# Fitting a Minibinder to the Flagellar Chaperone FliS

The surface covered by this binder lies mostly along the helices of FliS, a flagellar secretion chaperone from Aeromonadales. It combines nonpolar side chains, glycines that leave the helical backbone exposed, and scattered acidic and basic groups. A 78-residue minibinder met it chiefly through its first and third helices.

Target sequence: MYGRNLKAYRKTNLEAELSVADPHRVVQMMFEGLLERLSQAKGAILRKDYEYKADRISKATGIINGLQMSLDDKQDPELAQRMYALYDYMKELLTSASVKLDVAPIDEVIELLLPIKQAWDNIPESEKQKAQAVLDKKGS

Starting binder sequence: QSLLGFMSKFWELASILIEKTKKVLIEYVDSDLSDEEKKQKVLDLVVDYIKNNKPDIKLSPSDIADIVDVVYDYLKND

The two are predicted to dock like this:
Amino acid sequence: MYGRNLKAYRKTNLEAELSVADPHRVVQMMFEGLLERLSQAKGAILRKDYEYKADRISKATGIINGLQMSLDDKQDPELAQRMYALYDYMKELLTSASVKLDVAPIDEVIELLLPIKQAWDNIPESEKQKAQAVLDKKGS
Amino acid sequence: QSLLGFMSKFWELASILIEKTKKVLIEYVDSDLSDEEKKQKVLDLVVDYIKNNKPDIKLSPSDIADIVDVVYDYLKND
């Protein structure tokens, strides 16, 4: 009996904790997770842990693919094209870092990402509400 | 120019990820499943949802798995 009550209590608490998650925060965590994996790949190169380096670079590439494929080219096609090309360049740098066992191209990817993440971090609440409204209209 | 205007598909993807990850975390809160097993369940739900409902999101299952890994850890630990 106590086990069932404890499970119900934990489930209710988990539902409350998850209710505050939002898409803007998720994207912030995607940028943070990407930067973390790049840092880990640099460390793996320096300590010659090449299996872990390959794993970290592969996972970073998957996150970059997510960012790249989520670009909407209808509102500002010129910006979207530039951003597509920038993400492609980042993936080229990561391939070069992995092949050459060189951390410098990873440092360049990090430097390119930071302004994009900063722009995302500074999106005002009114813009978030607009994005949610667009999504709601598509759902109907 | 509005950063969110060109990232509206990204907002959609993030919303899908939140919904499916929450579903798995809540449904399996008391299970013996590992985090990797729960992540696999999230991946399967996200891949299926995208195939059936959002085919304009061109991501491989491997790419989606890498994103799920980040989102799952955020939602579980945050």
């Amino acid at each position: 009996m106590y086990g069932r009550n404890l499970k119900a209590y934990r489930k209710t608490n988990l539902e409350a904790e998850l209710s505050v998650a939002d898409p803007h925060r998720v994207v912030q965590m995607m940028f943070e997770g990407l930067l973390e994996r790049l840092s880990q790949a640099k460390g793996a190169i320096l300590r010659k842990d090449y299996e872990y380096k390959a794993d970290r670079i592969s996972k970073a590439t998957g996150i970059i693919n997510g960012l790249q494929m989520s670009l909407d080219d209808k509102q500002d096609p010129e910006l979207a094209q530039r951003m597509y090309a920038l993400y492609d360049y980042m993936k080229e740098l990561l391939t070069s870092a992995s092949v050459k066992l060189d951390v410098a191209p990873i440092d360049e990817v990090i430097e390119l990402l930071l302004p994009i993440k900063q722009a995302w971090d500074n999106i005002p609440e009114s813009e978030k509400q607009k994005a949610q409204a667009v999504l709601d209209k598509k759902g109907s | 120019q509005s950063l969110l205007g060109f990232m509206s598909k990204f907002w959609e993807l993030a919303s899908i990820l939140i919904e499916k990850t929450k579903k798995v975390l809540i449904e399996y809160v008391d299970s013996d499943l590992s985090d990797e097993e729960k992540k696999q369940k999230v991946l399967d739900l996200v891949v299926d949802y995208i195939k059936n409902n959002k085919p304009d999101i061109k991501l491989s299952p491997s790419d989606i798995a890498d994103i799920v890994d980040v989102v799952y850890d955020y939602l579980k630990n945050d």

All structures and binding outcomes described here were computed, and none was measured in the laboratory. Each candidate was made from the best design so far, called the parent, and was compared with it. Mutations always refer to the binder.

## 1. I18L

After I18L, the binder showed a large predicted gain in affinity over the starting design. In helix 1, Ile18 had rested against target Ala21, Asp22, Pro23 and Val26. Leucine kept all but Pro23, while binder Leu17 reached target Val26 and contacts shifted along helix 3. Leucine branches farther from the backbone than isoleucine and suits a helix better, which may have eased the fit, although the contacts alone did not explain so large a gain. This candidate became the parent.

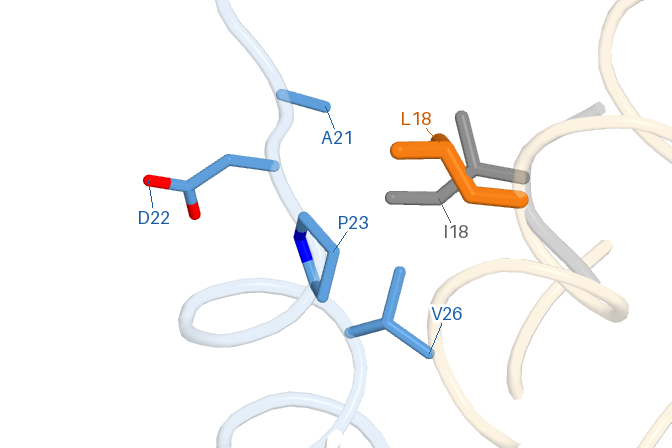
I18L is shown with the old side chain in gray, the new one in orange, and target Ala21, Asp22, Pro23 and Val26 in blue. Here and below, any dashes link polar atoms that lie close in one sampled model; some don't hold up in repeat predictions, and the text doesn't count them.

## 2. Y74K and D78Q

Against the parent, Y74K with D78Q was predicted to win on binding. In helix 3, Tyr74 had lain against target Met29, Glu32 and Gly33 and hydrogen-bonded to Glu36. Lysine retained the Met29 contact and formed salt bridges with both glutamates. At the binder's C-terminus, Gln78 exchanged the aspartate's salt bridge to target Arg25 for a hydrogen bond to the backbone of target Glu17. Matching an acidic patch with a positive charge plausibly helped, but neither mutation was tested alone. Both were carried forward.

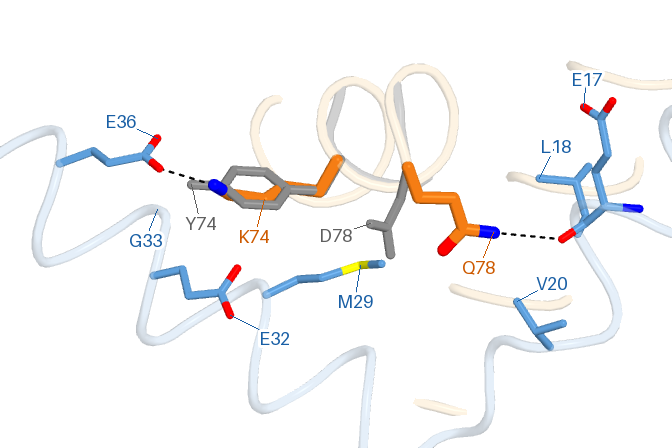
Y74K and D78Q are shown with target Glu17, Met29, Glu32, Gly33 and Glu36.

## 3. D30N and K58Q

The loop mutations D30N and K58Q were expected to leave binding as it was. Binder Asn30 gave up a salt bridge to target Arg10 but hydrogen-bonded to the backbone of target Lys7, perhaps an even exchange. Binder position 58 only grazed target Met69 with either side chain. The parent was retained.

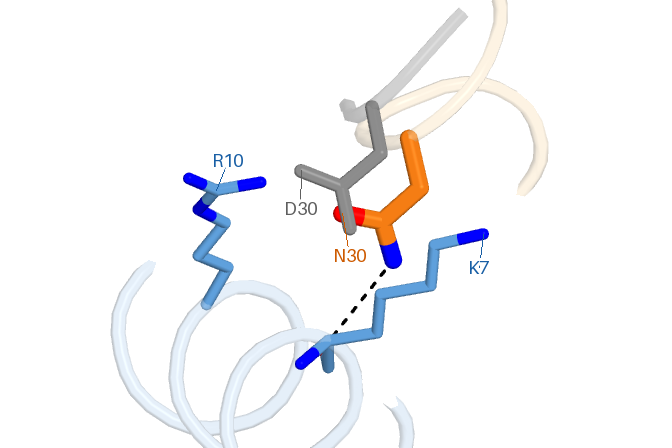
D30N is shown beside target Lys7 and Arg10.

## 4. W11P and D63V

W11P and D63V, applied together, yielded a looser predicted binder. Trp11 in helix 1 had spanned target Pro23, His24, Lys128, Ala131 and Leu135 and hydrogen-bonded to Gln132, whereas proline scarcely reached Pro23. In helix 3, Val63 stayed against target Gly62 and Asn65 but lost the aspartate's hydrogen bond to Asn65. Lost packing, proline's tendency to disrupt helices and the missing hydrogen bonds could each have contributed. The pair was discarded.

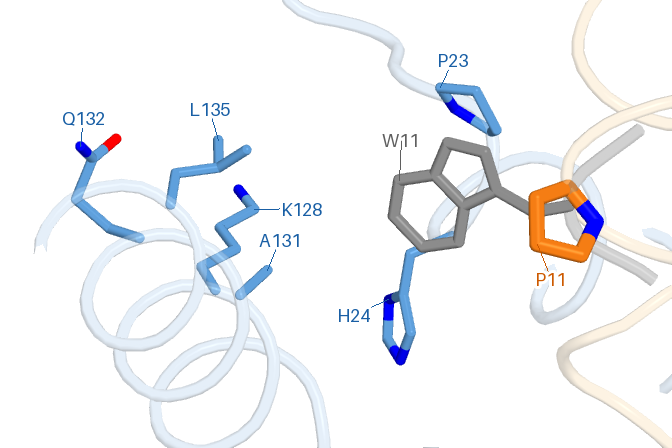
W11P is shown with target Pro23, His24, Lys128, Ala131, Gln132 and Leu135.

## 5. F10N

After F10N, the binder's computed affinity was on a par with the parent's. Phe10 in helix 1 had contacted target Val27, Leu67, Ser70 and Trp120. Asparagine kept the Trp120 contact, and its backbone hydrogen-bonded to that of Ser70. The aromatic ring therefore seemed dispensable, despite its largely nonpolar surroundings. The parent kept Phe10.

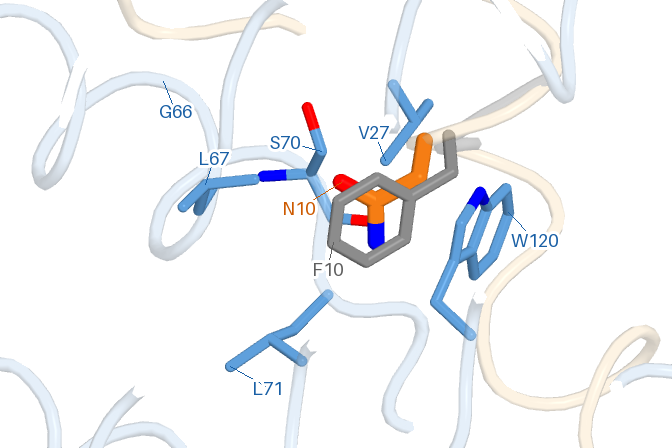
F10N is shown among target Val27, Leu67, Ser70 and Trp120.

## 6. E27W and K54I

Against the parent, E27W with K54I gave a predicted tie. Glu27 in helix 1 had only brushed target Lys11, and tryptophan found no lasting partner. Binder loop position 54 had no steady contact before or after. Added nonpolar surface presumably offered little without a target surface to bury it against. Neither mutation was kept.

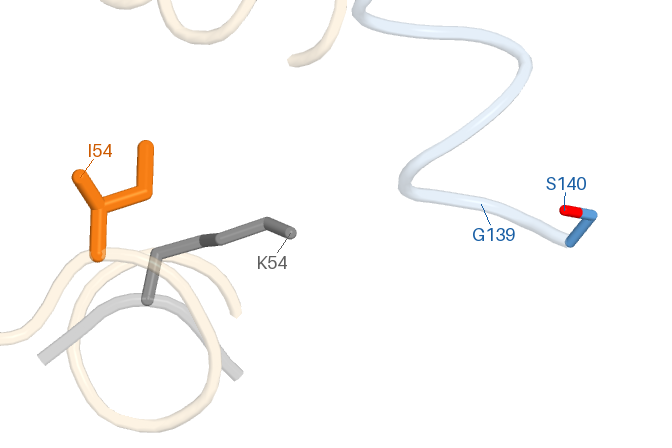
K54I is shown with target Gly139 and Ser140.

## 7. S15W and V70Y

S15W with V70Y was expected to weaken binding greatly. In helix 1, Trp15 leaned on target Pro23 and Leu135, which serine had hardly reached. In helix 3, Val70 had fitted against target Gly33, Arg37 and Ile63. Tyrosine left Ile63, extended to Met29 and Glu32, and hydrogen-bonded to target Glu36, while binder Lys74 lost its salt bridge to that residue. The ring may have intruded on the lysine's site, although Trp15 could have shared the blame. The parent stood.

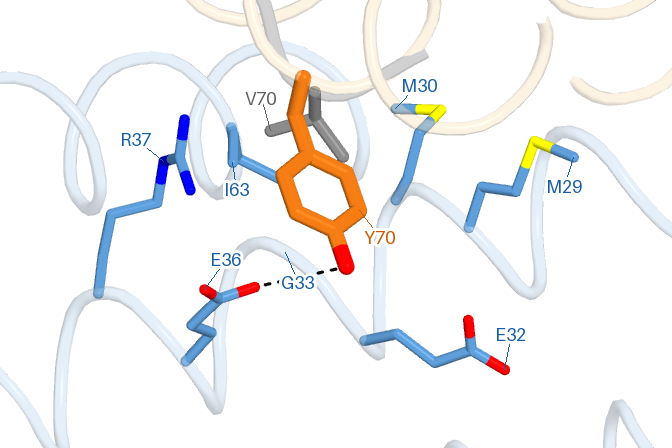
V70Y is shown with target Met29, Glu32, Gly33, Glu36, Arg37 and Ile63.

## 8. K54L

K54L yielded a binder modelled as equivalent to the parent. The loop lysine had made no persistent contact, and leucine merely skimmed target Lys138. As with isoleucine earlier, the position appeared too peripheral for a nonpolar side chain to matter. The mutation was not retained.

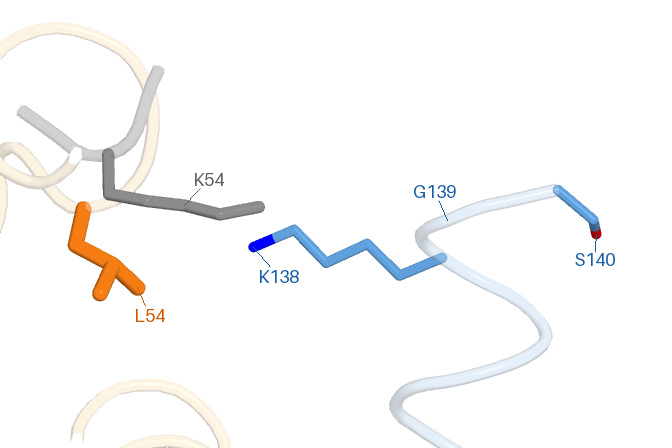
K54L is shown with target Lys138, Gly139 and Ser140.

## 9. L59M

After L59M, predicted affinity remained level with the parent's. Leu59, in a binder loop, had covered target Asn65, Gly66 and Met69. Methionine held Gly66 and Met69, with small contact changes elsewhere. A flexible nonpolar side chain of similar size apparently served equally well, and the parent kept leucine.

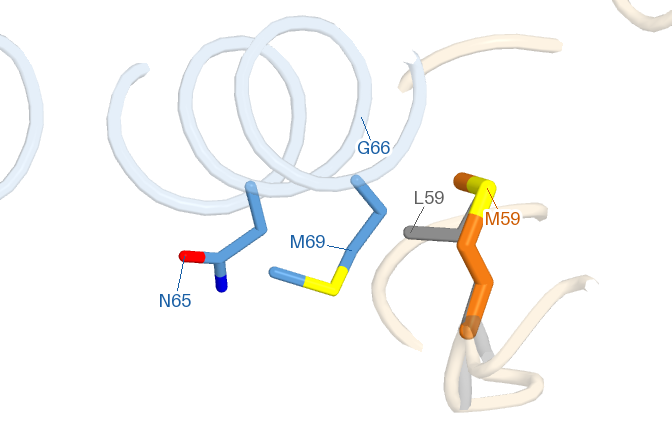
L59M is shown beside target Asn65, Gly66 and Met69.

## 10. I67Y

Against the parent, I67Y was predicted to lose heavily on binding. Ile67 in helix 3 had rested on target Met30. Tyrosine kept that contact and added hydrogen bonds to the target backbone at Ile63, Gly66 and Leu67. However, binder Leu17, Leu59 and Val70 lost their respective contacts with target Val26, Asn65 and Arg37. The larger side chain probably wedged the surfaces apart, so that local gains came at the expense of the wider fit. It was rejected.

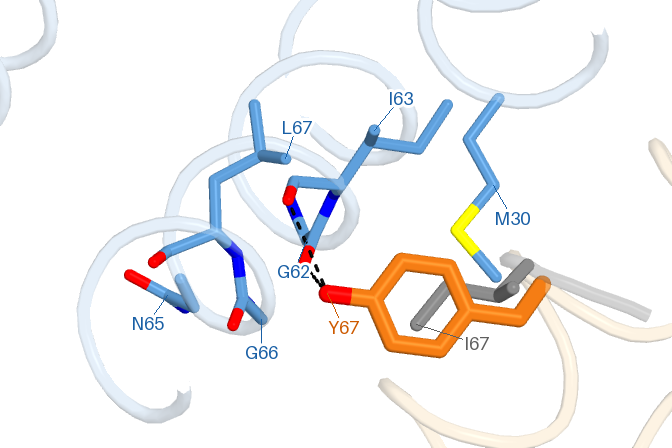
I67Y is shown with target Met30, Ile63, Gly66 and Leu67.

## 11. E12D

E12D was expected to leave binding unchanged. Glu12 in helix 1 had lain against target Leu135, while the shorter aspartate made only glancing contact with Leu135 and Lys138. With the charge preserved, the extra reach seemed to matter little. Glu12 stayed in the parent.

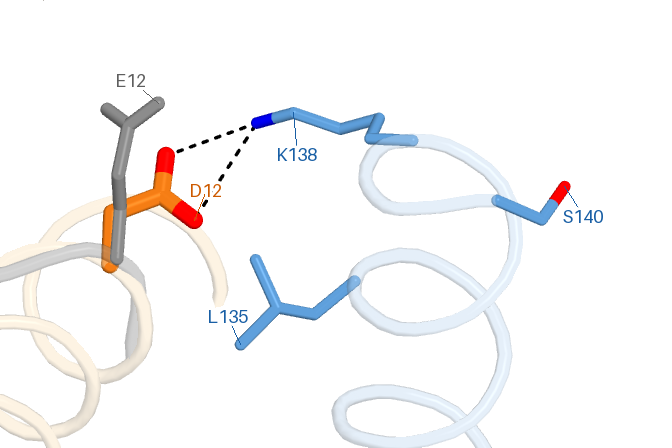
E12D is shown with target Leu135, Lys138 and Ser140.

## 12. K9R and D63L

K9R and D63L together yielded a much looser predicted binder. In helix 1, Arg9 traded the lysine's contacts with target Ser70 and Asp72 for a hydrogen bond to the backbone of target Leu71. In helix 3, Leu63 still touched target Asn65 but lost the hydrogen bond to it and the contact with Gly62. Binder Leu59 also parted from target Asn65 and Gly66. Both candidates with a nonpolar residue 63 had now fared worse, suggesting a role for the aspartate, though neither isolated it. The pair was dropped.

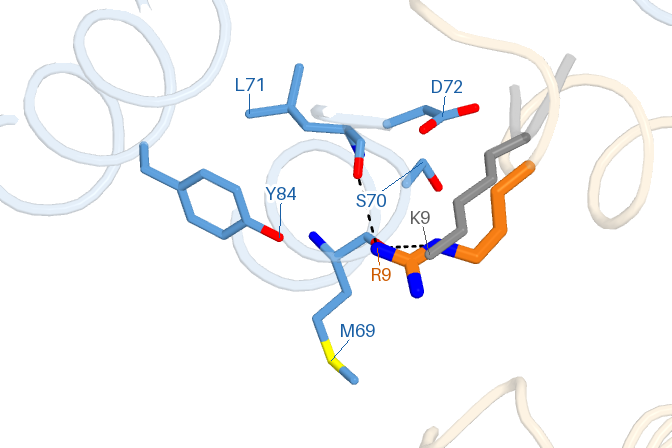
K9R is shown with target Ser70, Leu71 and Asp72.

## 13. W11M

After W11M, the binder showed computed parity with the parent. Methionine preserved the helix 1 contacts with target Pro23, His24, Ala131 and Gln132, but lost Lys128, Leu135 and the hydrogen bond to Gln132. Binder Ser15 and Leu18 settled against target Pro23. The tryptophan's hydrogen bond thus appeared unnecessary when a helix-compatible side chain filled much of the site, as proline had not. The parent was unchanged.

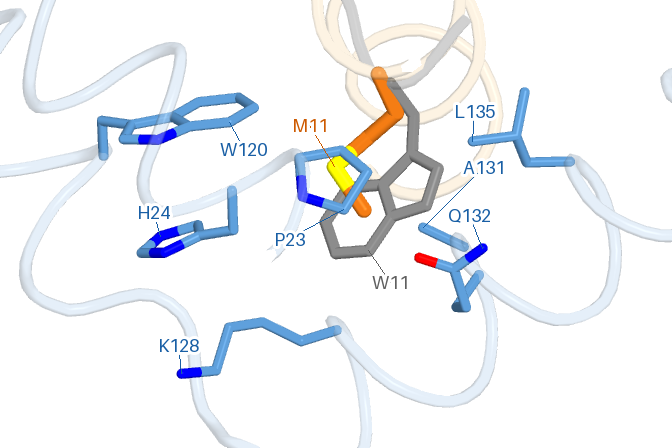
W11M is shown among target Pro23, His24, Lys128, Ala131, Gln132 and Leu135.

## 14. A14I and S15W

Against the parent, the helix 1 pair A14I and S15W was predicted to lose on binding. Ile14 added target Val27 to the alanine's contacts with Pro23 and Val26, and binder Trp15 pressed on Pro23. Nearer the N-terminus, binder Met7 lost target Trp120 and Ile123, while binder Phe6 exchanged target Leu79 for Trp120. The added bulk may have shifted the helix. S15W had now appeared in two losing pairs, but never alone, so its share remained uncertain. Neither mutation was kept.

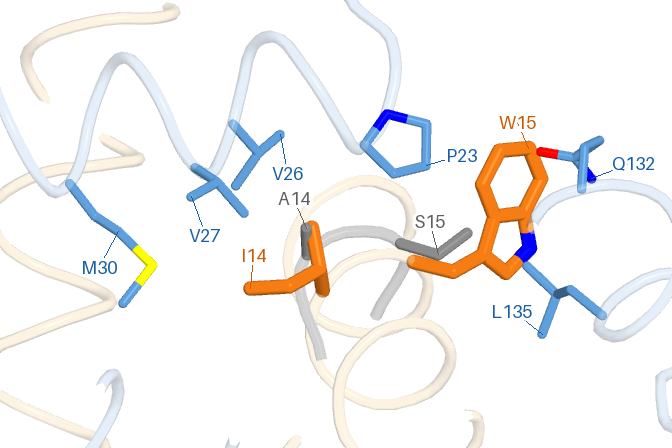
A14I and S15W are shown with target Pro23, Val26, Val27 and Leu135.

## 15. F6V and F10L

F6V with F10L was expected to improve binding. In helix 1, Val6 lost the ring's contact with target Leu71, kept Leu79 and Ala80, and made a backbone hydrogen bond with Asp72. Binder Leu10 retained target Val27, Leu67 and Ser70 while exchanging Trp120 for Met30. Binder Leu3 gained target Met83, and binder Leu4 gained target Trp120 and Ile123, although some contacts lapsed elsewhere. Smaller aliphatic side chains may have let the start of the helix seat more closely, but the credit belonged to the pair. This candidate became the parent.

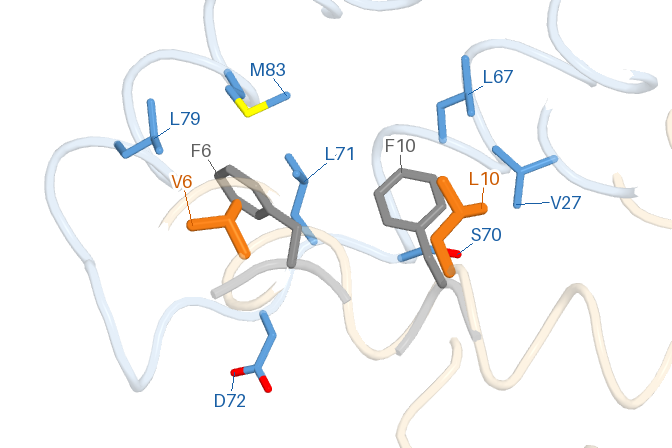
F6V and F10L are shown with target Val27, Leu67, Ser70, Leu71, Asp72 and Leu79.

## 16. K58E and D69N

K58E and D69N yielded a binder predicted to match the parent. Binder loop position 58 remained at the fringe of target Met69 despite the charge reversal. In helix 3, Asn69 reduced a salt bridge with target Arg37 to a faint contact, suggesting that this bridge contributed little. Neither mutation was adopted.

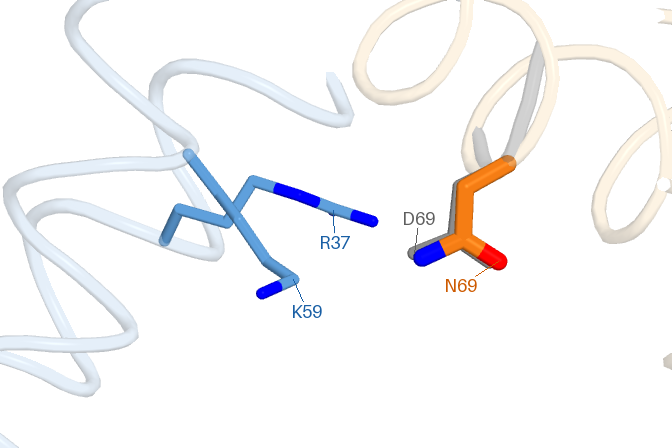
D69N is shown beside target Arg37 and Lys59.

## The resulting design

Candidate 15 was the best overall, carrying F6V, F10L, I18L, Y74K and D78Q. It was predicted to bind far better than the starting design, and its interface was modelled with confidence.

Final binder sequence: QSLLGVMSKLWELASILLEKTKKVLIEYVDSDLSDEEKKQKVLDLVVDYIKNNKPDIKLSPSDIADIVDVVYDKLKNQ

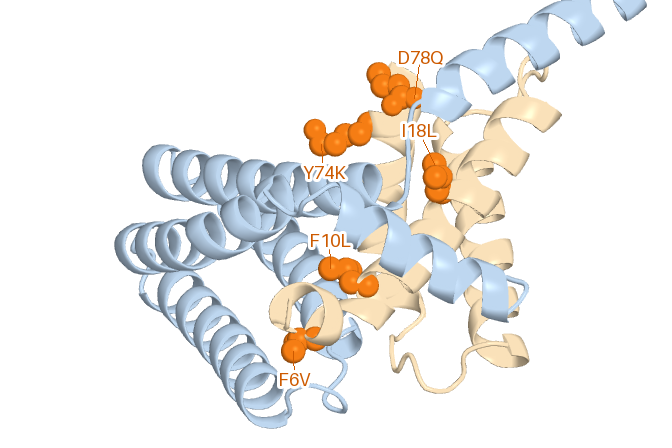
The final complex is shown with the target in pale blue, the binder in pale orange, and side chains that differ from the start as orange spheres.

## What FliS wants from a binder

Along binder helix 1, the predictions favored nonpolar side chains of well-matched shape. Leu18, against target Ala21, Asp22 and Val26, had the clearest support, and Val6 with Leu10 was preferred to a pair of phenylalanines. Binder position 11 accepted tryptophan or methionine between target Pro23 and Gln132.

Along helix 3, the predictions favored compact Ile67 and Val70 near target Met30, Gly33 and Ile63, flanked by polar partners. Binder Asp63 hydrogen-bonded to target Asn65, and binder Lys74, introduced together with Gln78, paired with target Glu32 and Glu36.

The predictions argued most directly against tyrosine at binder position 67. Paired mutations also cautioned against bulk at 14, 15 and 70, proline at 11, and nonpolar residues at 63, while the substitutions tried at 12, 27, 30, 54, 58, 59 and 69 made little difference. Overall, the favored binder filled each site without crowding its neighbors.